Student: The target is a conjugal transfer protein from Marinobacter.

Target sequence: MCLISQEVVEDLILDRTQLISGCVVLSTDFADIAEDRLIRSALESLAKNEKLAQIGEVVFAKVRLNRITGDVMLDSDGGFDCVAKEALTRLGITWESSSAENAYRRGEKHVPARCVVRVLKGDPPSLSFKGHRLLYENWL

Starting minibinder: GIENFDFNEDDVDDLMPGFYLPEEIIELMGLKPKDSHKERKKKIKKIAKKDPKKFKKFVKIVLQ

Modelled complex:
């Protein structure tokens, strides 16, 4: 079809991410640029070069440099738990806060130790970043 | 390194990459169950300005 190089696709993706309002980046955001196979390859390359983060098989996220550690971090005010929830919503998965998080927010004083959600509809993806992992309550 | 860097309110976003914090920090900083991640950051930024000794304790715990 089009003889567009992966390097050109990578540049177009990075330019487009400046226009995406959230943190989550999916291959479907770039369907107008190239075939899905090439888009996925470009996204994986950008993640290997730390221009994006790969947090799931098909889920990527915007990054910035952590000024203190020098490591890449997710470019989100809400951190991994917020980005993971954004990803679920973008993928069309119906989810809600875990029972533990709801209890904590009601003032029951049990601080939740992990990012856990309940999936009501859809197939929950594996999402993780730098030791943080999204966990699923009541999934099959 | 990091010991030569004067931490302030602008560093809070880099120090708090996620919502889930150790209980020690929640108690130290007076965070409430209803505080969102953004509200937690706002509170800690205020403490960085108004109570530098408490903020230094926070940074020490986070970076250990």
């Amino acid at each position: 079809m089009c003889l567009i190089s992966q390097e050109v696709v990578e540049d177009l993706i990075l330019d487009r991410t400046q226009l995406i309002s959230g943190c989550v980046v999916l291959s479907t955001d770039f369907a107008d640029i190239a075939e899905d196979r090439l888009i996925r390859s470009a996204l994986e390359s950008l993640a290997k070069n730390e221009k994006l983060a790969q947090i799931g098989e098909v889920v990527f996220a915007k990054v910035r440099l952590n000024r203190i550690t020098g490591d890449v971090m997710l470019d989100s005010d809400g951190g991994f738990d917020c980005v993971a929830k954004e990803a679920l919503t973008r993928l069309g998965i119906t989810w809600e806060s875990s029972s533990a998080e709801n209890a904590y927010r009601r003032g029951e004083k049990h601080v939740p130790a992990r990012c856990v959600v309940r999936v009501l509809k859809g197939d929950p993806p594996s999402l993780s970043f730098k030791g943080h992992r999204l966990l699923y309550e009541n999934w099959l | 390194g990091i010991e030569n860097f004067d931490f302030n309110e602008d560093d809070v976003d880099d120090l708090m990459p996620g919502f889930y914090l150790p209980e020690e920090i929640i108690e130290l900083m007076g965070l409430k169950p209803k505080d969102s991640h953004k509200e937690r950051k706002k509170k800690i930024k205020k403490i960085a300005k108004k109570d530098p000794k408490k903020f230094k304790k926070f940074v020490k715990i986070v970076l250990q």

All structures and binding outcomes here come from computation, not measurement. What does F7->M/F19->T do to the binder?

Tutor: It is predicted to impair binding. Both replacements remove aromatic rings from loops, but neither design can be placed reliably on the target, so contacts offer no explanation.

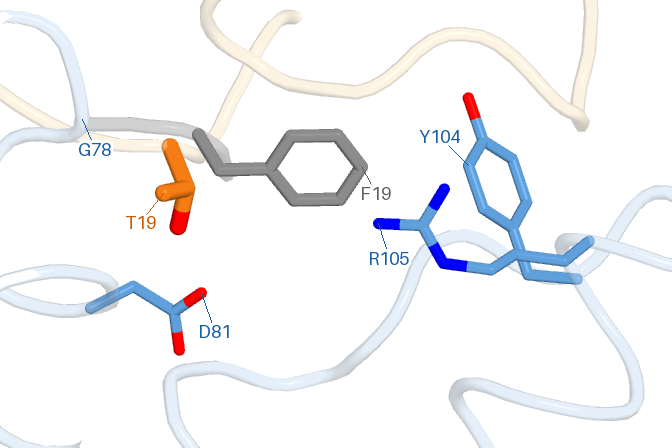
F19->T near target D81 and Y104, with the old side chain gray, the new one orange and target residues blue. Dashes in these pictures mark polar contacts in a single prediction; the discussion ignores those that don't recur across predictions.

Student: And L15->F/H37->R?

Tutor: By the model, this variant is less likely to bind than the start. Helix 1 gains a ring and helix 3 a positive charge, but the placement remains uncertain, as does the cause.

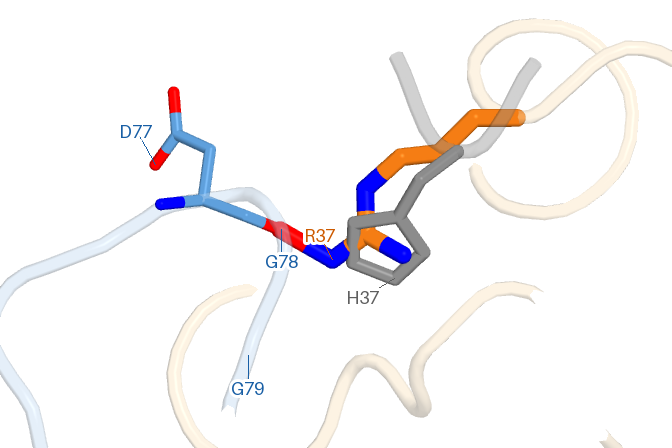
H37->R beside target D77, G78 and G79.

Student: What about E23->Y/I26->L/K34->S/D35->L?

Tutor: The modelled interface improves, and a defined pose appears. In helix 2, Y23 hydrogen-bonds to the backbone of target Y104 and lies against Y104, G107 and K109. Binder L26 grazes target Y104, while in a binder loop S34 brushes target R105 and L35 has no steady partner. The new ring may supply a useful packing surface, though no replacement is tested alone. All four carry forward.

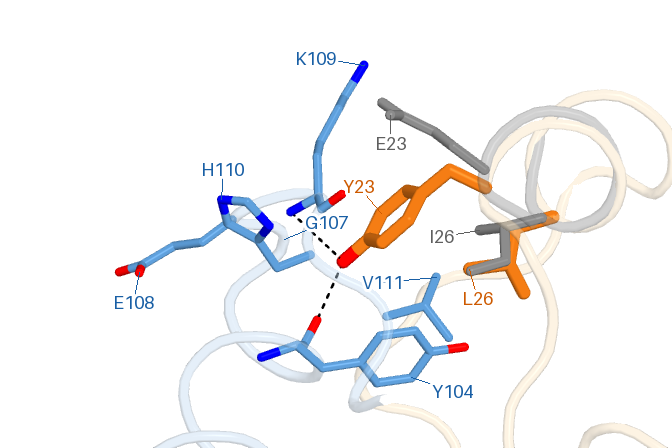
E23->Y/I26->L near target Y104 and K109, with the old binder laid onto the new pose.

Student: How does D10->K/Y20->I fare on that background?

Tutor: It is predicted to be strongly deleterious, leaving no reliable pose. In helix 1, D10 had a backbone hydrogen bond with target R67, which lysine might repel. Loop residue Y20 hydrogen-bonded to target E101 and rested against Y104, V111 and P112; isoleucine lacks both its hydroxyl and its ring.

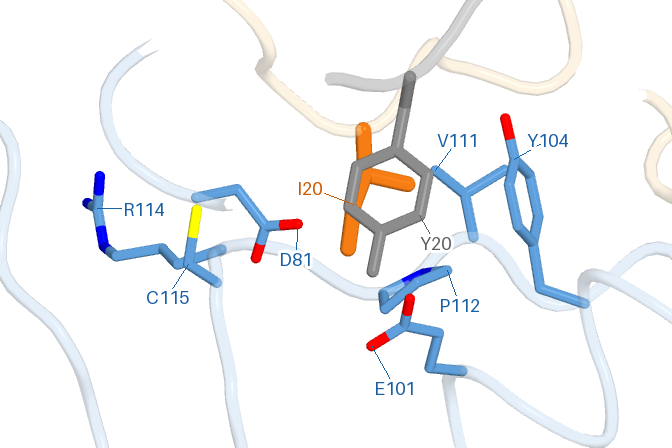
Y20->I among target E101, Y104, V111 and P112.

Student: What happens with P22->V/K46->E?

Tutor: Predicted binding worsens, and the pose becomes uncertain. Loop residue P22 only grazed target V111, and K46 in helix 3 had no steady contact, so contacts explain little. Losing proline might loosen the loop.

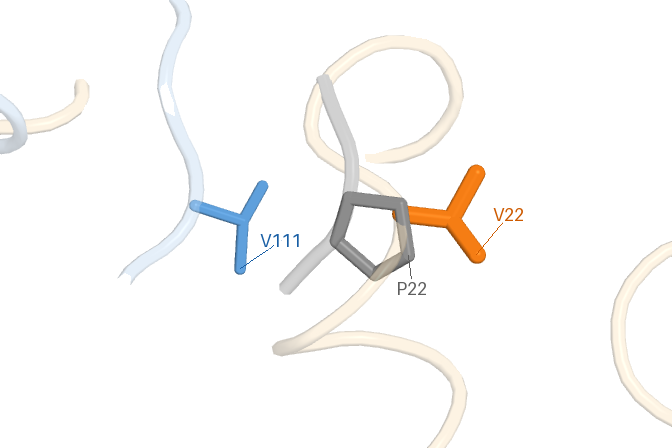
P22->V near target V111, with the variant laid onto the earlier pose.

Student: And P17->Y/Y20->L/Y23->Q/R40->F?

Tutor: This set is predicted to impair binding, with no dependable placement. It removes both tyrosines that lay against target Y104. It also alters loop residue P17, whose backbone bonded to that of target G79, and R40 in helix 3, which skimmed target Y104. Their effects cannot be separated.

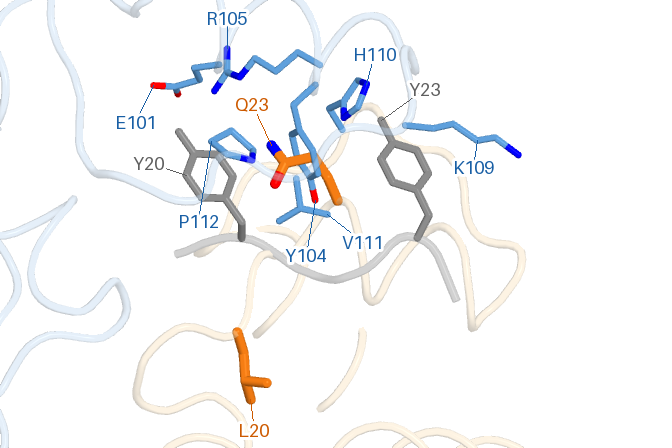
Y23->Q/Y20->L near target E101, Y104 and K109, with the variant laid onto the earlier pose.

Student: What does D14->A/Y23->H do?

Tutor: The modelled interface deteriorates sharply and loses its defined pose. D14 in helix 1 formed salt bridges with target R64 and R67 and a backbone hydrogen bond with N66. Alanine cannot pair with those charges, and histidine may cover target Y104 less well than Y23 did.

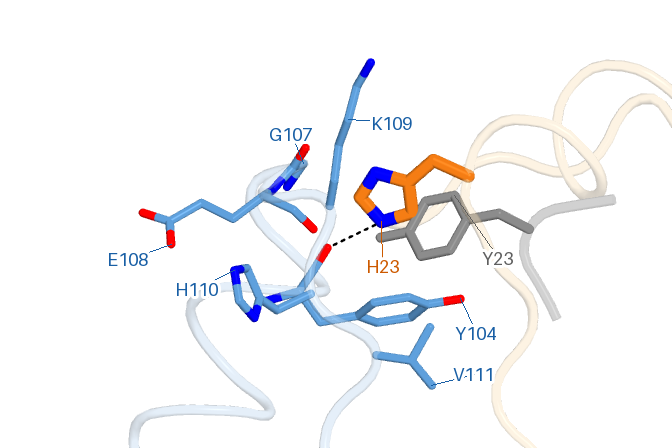
Y23->H beside target Y104, G107 and K109.

Student: How about D14->T/L21->F?

Tutor: The model makes binding much less likely and settles on no pose. Threonine is polar but lacks the charge that suited the target arginines. Loop residue L21 had a backbone hydrogen bond with target Y104, which a bulkier side chain could disturb indirectly.

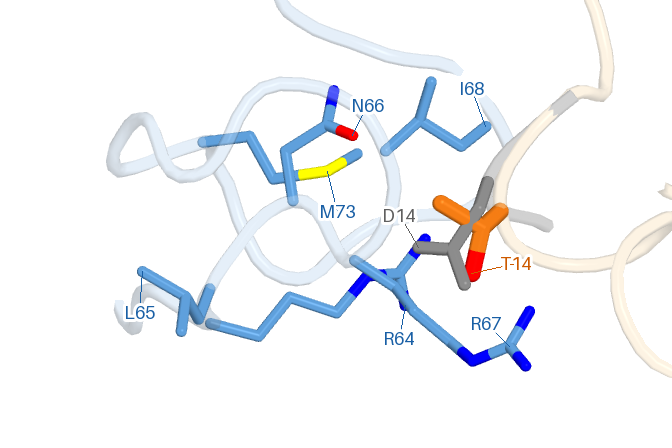
D14->T beside target R64, N66 and R67.

Student: And F7->W/M16->S/Y20->R/L26->R?

Tutor: These are predicted to be deleterious, and the placement is unresolved. In the binder's loops, F7 lay against target I68 and M16 brushed target D77; L26 made only light contact. Losing Y20's ring against target Y104 and P112 is one plausible cause among several.

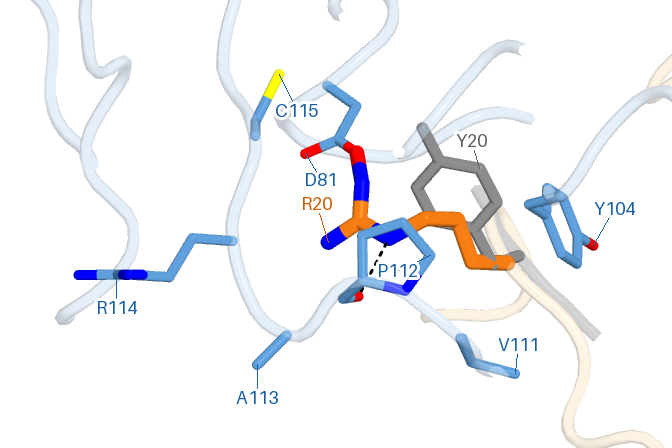
Y20->R near target Y104, P112 and R114.

Student: What comes of D10->W/D14->Q?

Tutor: Predicted binding suffers greatly, with no trustworthy pose. Helix 1 loses two acids near target R67. Glutamine can hydrogen-bond but cannot reproduce D14's salt bridges, again suggesting that charge matters here.

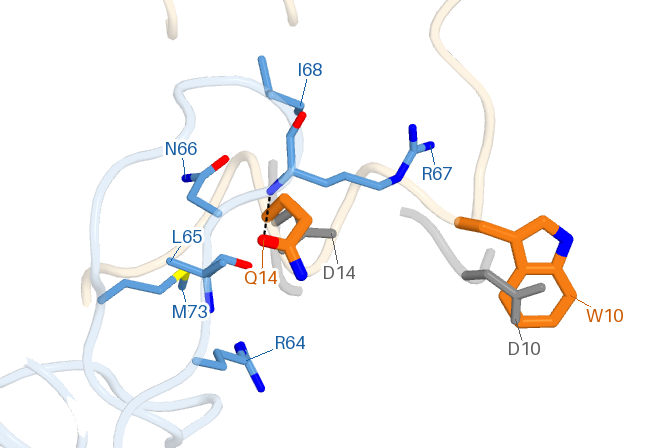
D14->Q/D10->W near target R64, R67 and I68.

Student: What about F7->Y/Y20->E?

Tutor: This pair is predicted to improve binding and gives the best design so far. Y7 keeps the contact with target I68. E20 gives up tyrosine's contacts around target E101 and Y104 for a salt bridge with R114. The pose shifts: binder P17 meets target M73, binder F19 moves from target D81 to F129, and binder D14 gains a hydrogen bond to target R67's backbone. These gains may outweigh the hydrogen bonds that binder L21 and Y23 lose with target Y104.

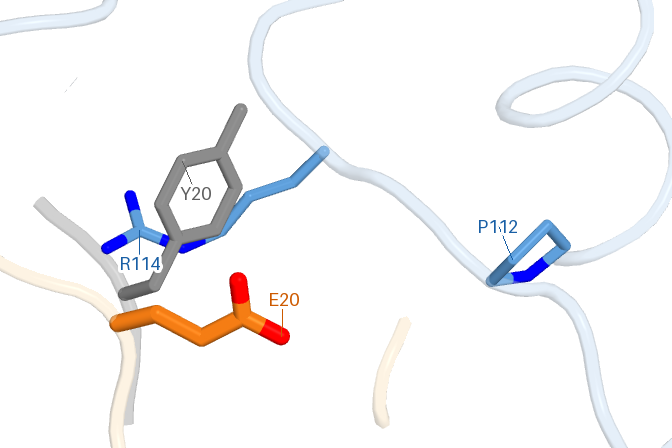
Y20->E near target P112 and R114, with the old binder laid onto the new pose.

Student: From there, what does D13->E/F19->W/E20->A/S34->N do?

Tutor: The modelled interface deteriorates markedly, and the pose moves. F19 lay against target F129, K130 and H132, whereas W19 sits around G78, D81 and Y104. A20 touches target Y104 and forfeits the R114 salt bridge. E13 in helix 1 gains a backbone hydrogen bond with target R64, and N34 grazes target R105. The new contacts apparently fail to replace the old.

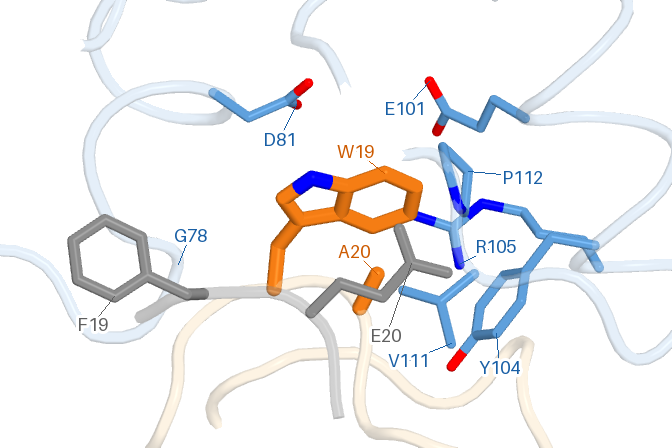
F19->W/E20->A near target D81 and Y104, with the old binder laid onto the new pose.

Student: And D14->L/L15->V/F19->Y/E20->A?

Tutor: It is far less likely to bind, by the model, and has no clear placement. The acids that paired with target R64 and R114 both disappear. Valine also shortens a helix 1 side chain that touched target I68, and Y19 adds a hydroxyl to the ring that met target F129.

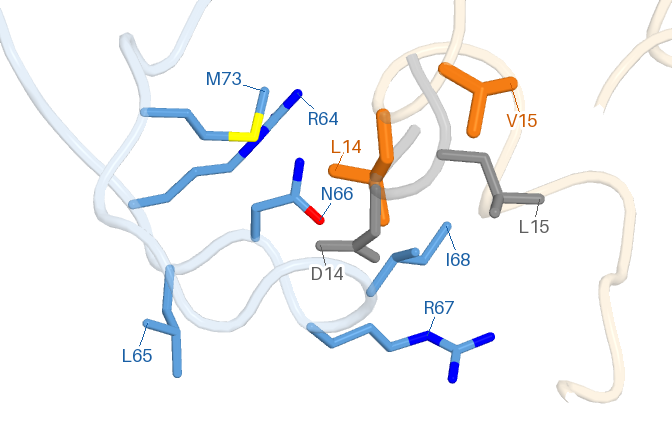
D14->L/L15->V beside target R64, R67 and I68.

Student: How does F19->V/E20->Y fare?

Tutor: It is predicted to impair binding severely. In a shifted pose, V19 lies by target G78 and D81, away from F129. Y20 contacts target E101, Y104 and P112 instead of R114, and binder P17 leaves target M73. Valine may be too small to hold the aromatic patch.

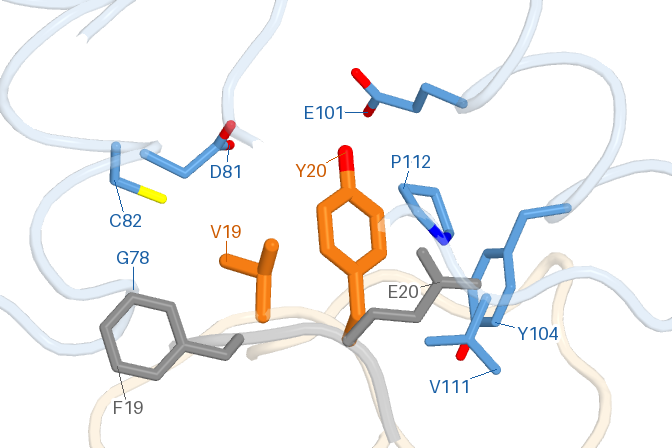
E20->Y/F19->V near target D81, E101 and Y104, with the old binder laid onto the new pose.

Student: What about D11->N/E20->D/H37->N/L63->V?

Tutor: The prediction is strongly unfavorable, and the pose is uncertain. Aspartate keeps E20's charge but may not reach target R114. The other replacements could matter too: H37 lay against target G78 and G79, while L63 in helix 4 and, faintly, D11 in helix 1 touched target I68.

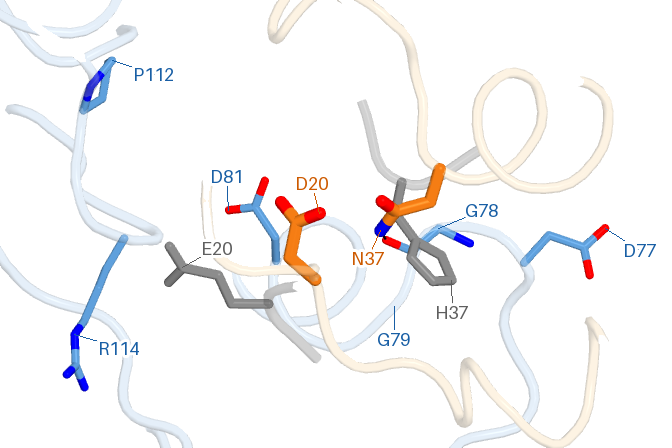
E20->D/H37->N near target G78, G79 and R114.

Student: And E20->L/P52->K?

Tutor: The modelled interface deteriorates greatly. L20 trades the salt bridge with target R114 for packing against E101, Y104 and P112, and the shifted binder loses contacts with target M73 and F129. Position 52 in helix 4 has no steady contact before or after, so L20 is the likelier cause.

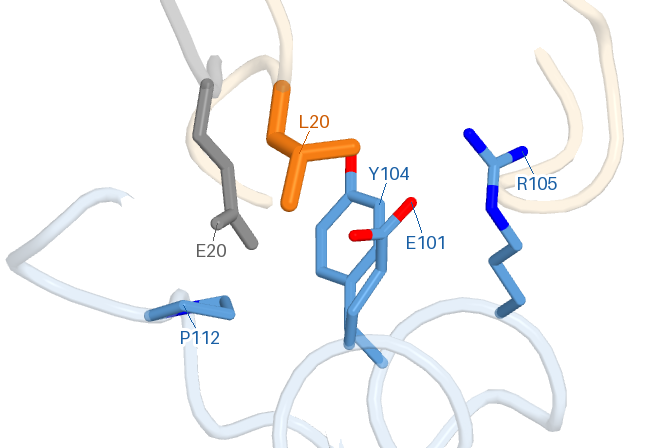
E20->L near target E101, Y104 and P112, with the old binder laid onto the new pose.

Student: What does E20->Y/R40->E do?

Tutor: It is predicted to be strongly beneficial, and both replacements are kept. R40 only brushed target R114, a like charge; E40 forms a salt bridge with it. Y20 now hydrogen-bonds to target D81 and rests against R114 and C115. Binder I2 gains contact with target I68, F19 with target F80, and L21 a backbone hydrogen bond with target R114, though H37 leaves target G79. Tyrosine fared poorly alongside V19, so context seems decisive: E40 may take over the charge pairing, freeing position 20 to pack.

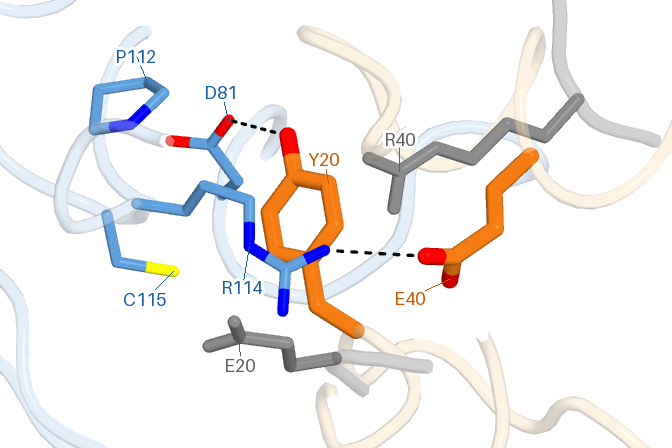
E20->Y/R40->E beside target D81, R114 and C115.

Student: And D10->W/D14->K/P33->V/S34->Y?

Tutor: Binding becomes much less likely, by the model, and no reliable pose remains. K14 puts a positive charge where aspartate paired with target R64 and R67, so repulsion is plausible. Replacing loop residue P33 may also disturb its packing and backbone hydrogen bond with target Y104. Binder D10 and S34 had little or no contact.

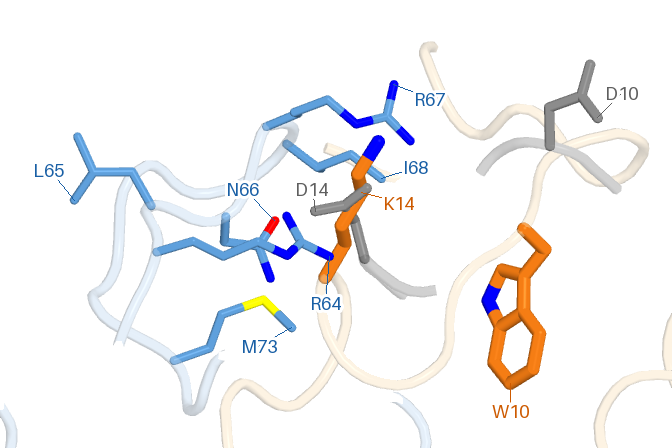
D14->K/D10->W near target R64 and R67, with the variant laid onto the earlier pose.

Student: Which design is best overall?

Tutor: The one carrying F7->Y/E23->Y/I26->L/K34->S/D35->L/R40->E, with position 20 back at its original tyrosine. It has a confidently modelled interface and is predicted to bind far better than the start.

Final sequence: GIENFDYNEDDVDDLMPGFYLPYEILELMGLKPSLSHKEEKKKIKKIAKKDPKKFKKFVKIVLQ

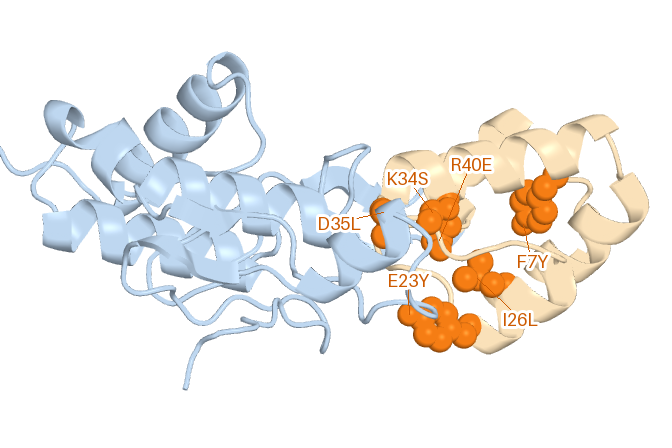
The final complex, with the target pale blue, the binder pale orange and side chains that differ from the start as orange spheres.

Student: So what does this target want from a binder?

Tutor: The predictions favor acids facing its arginines: binder D14 at target R64 and R67, and binder E40 at target R114. They also favor a group of aromatic side chains: F19 against target F80, F129 and H132, Y20 against target D81 and R114, and Y23 against target V111 and R114. Nonpolar surfaces complete the interface, with binder I2, Y7, L15 and L63 around target I68, P17 on target M73, and P33 and L35 on target Y104. Binder G18 and L21 add backbone hydrogen bonds with target F80 and R114, respectively.

The predictions disfavor neutralizing or reversing D14's charge, replacing F19, and removing target R114's acidic partner without supplying another. Every variant combines replacements, so these preferences for single positions remain inferences.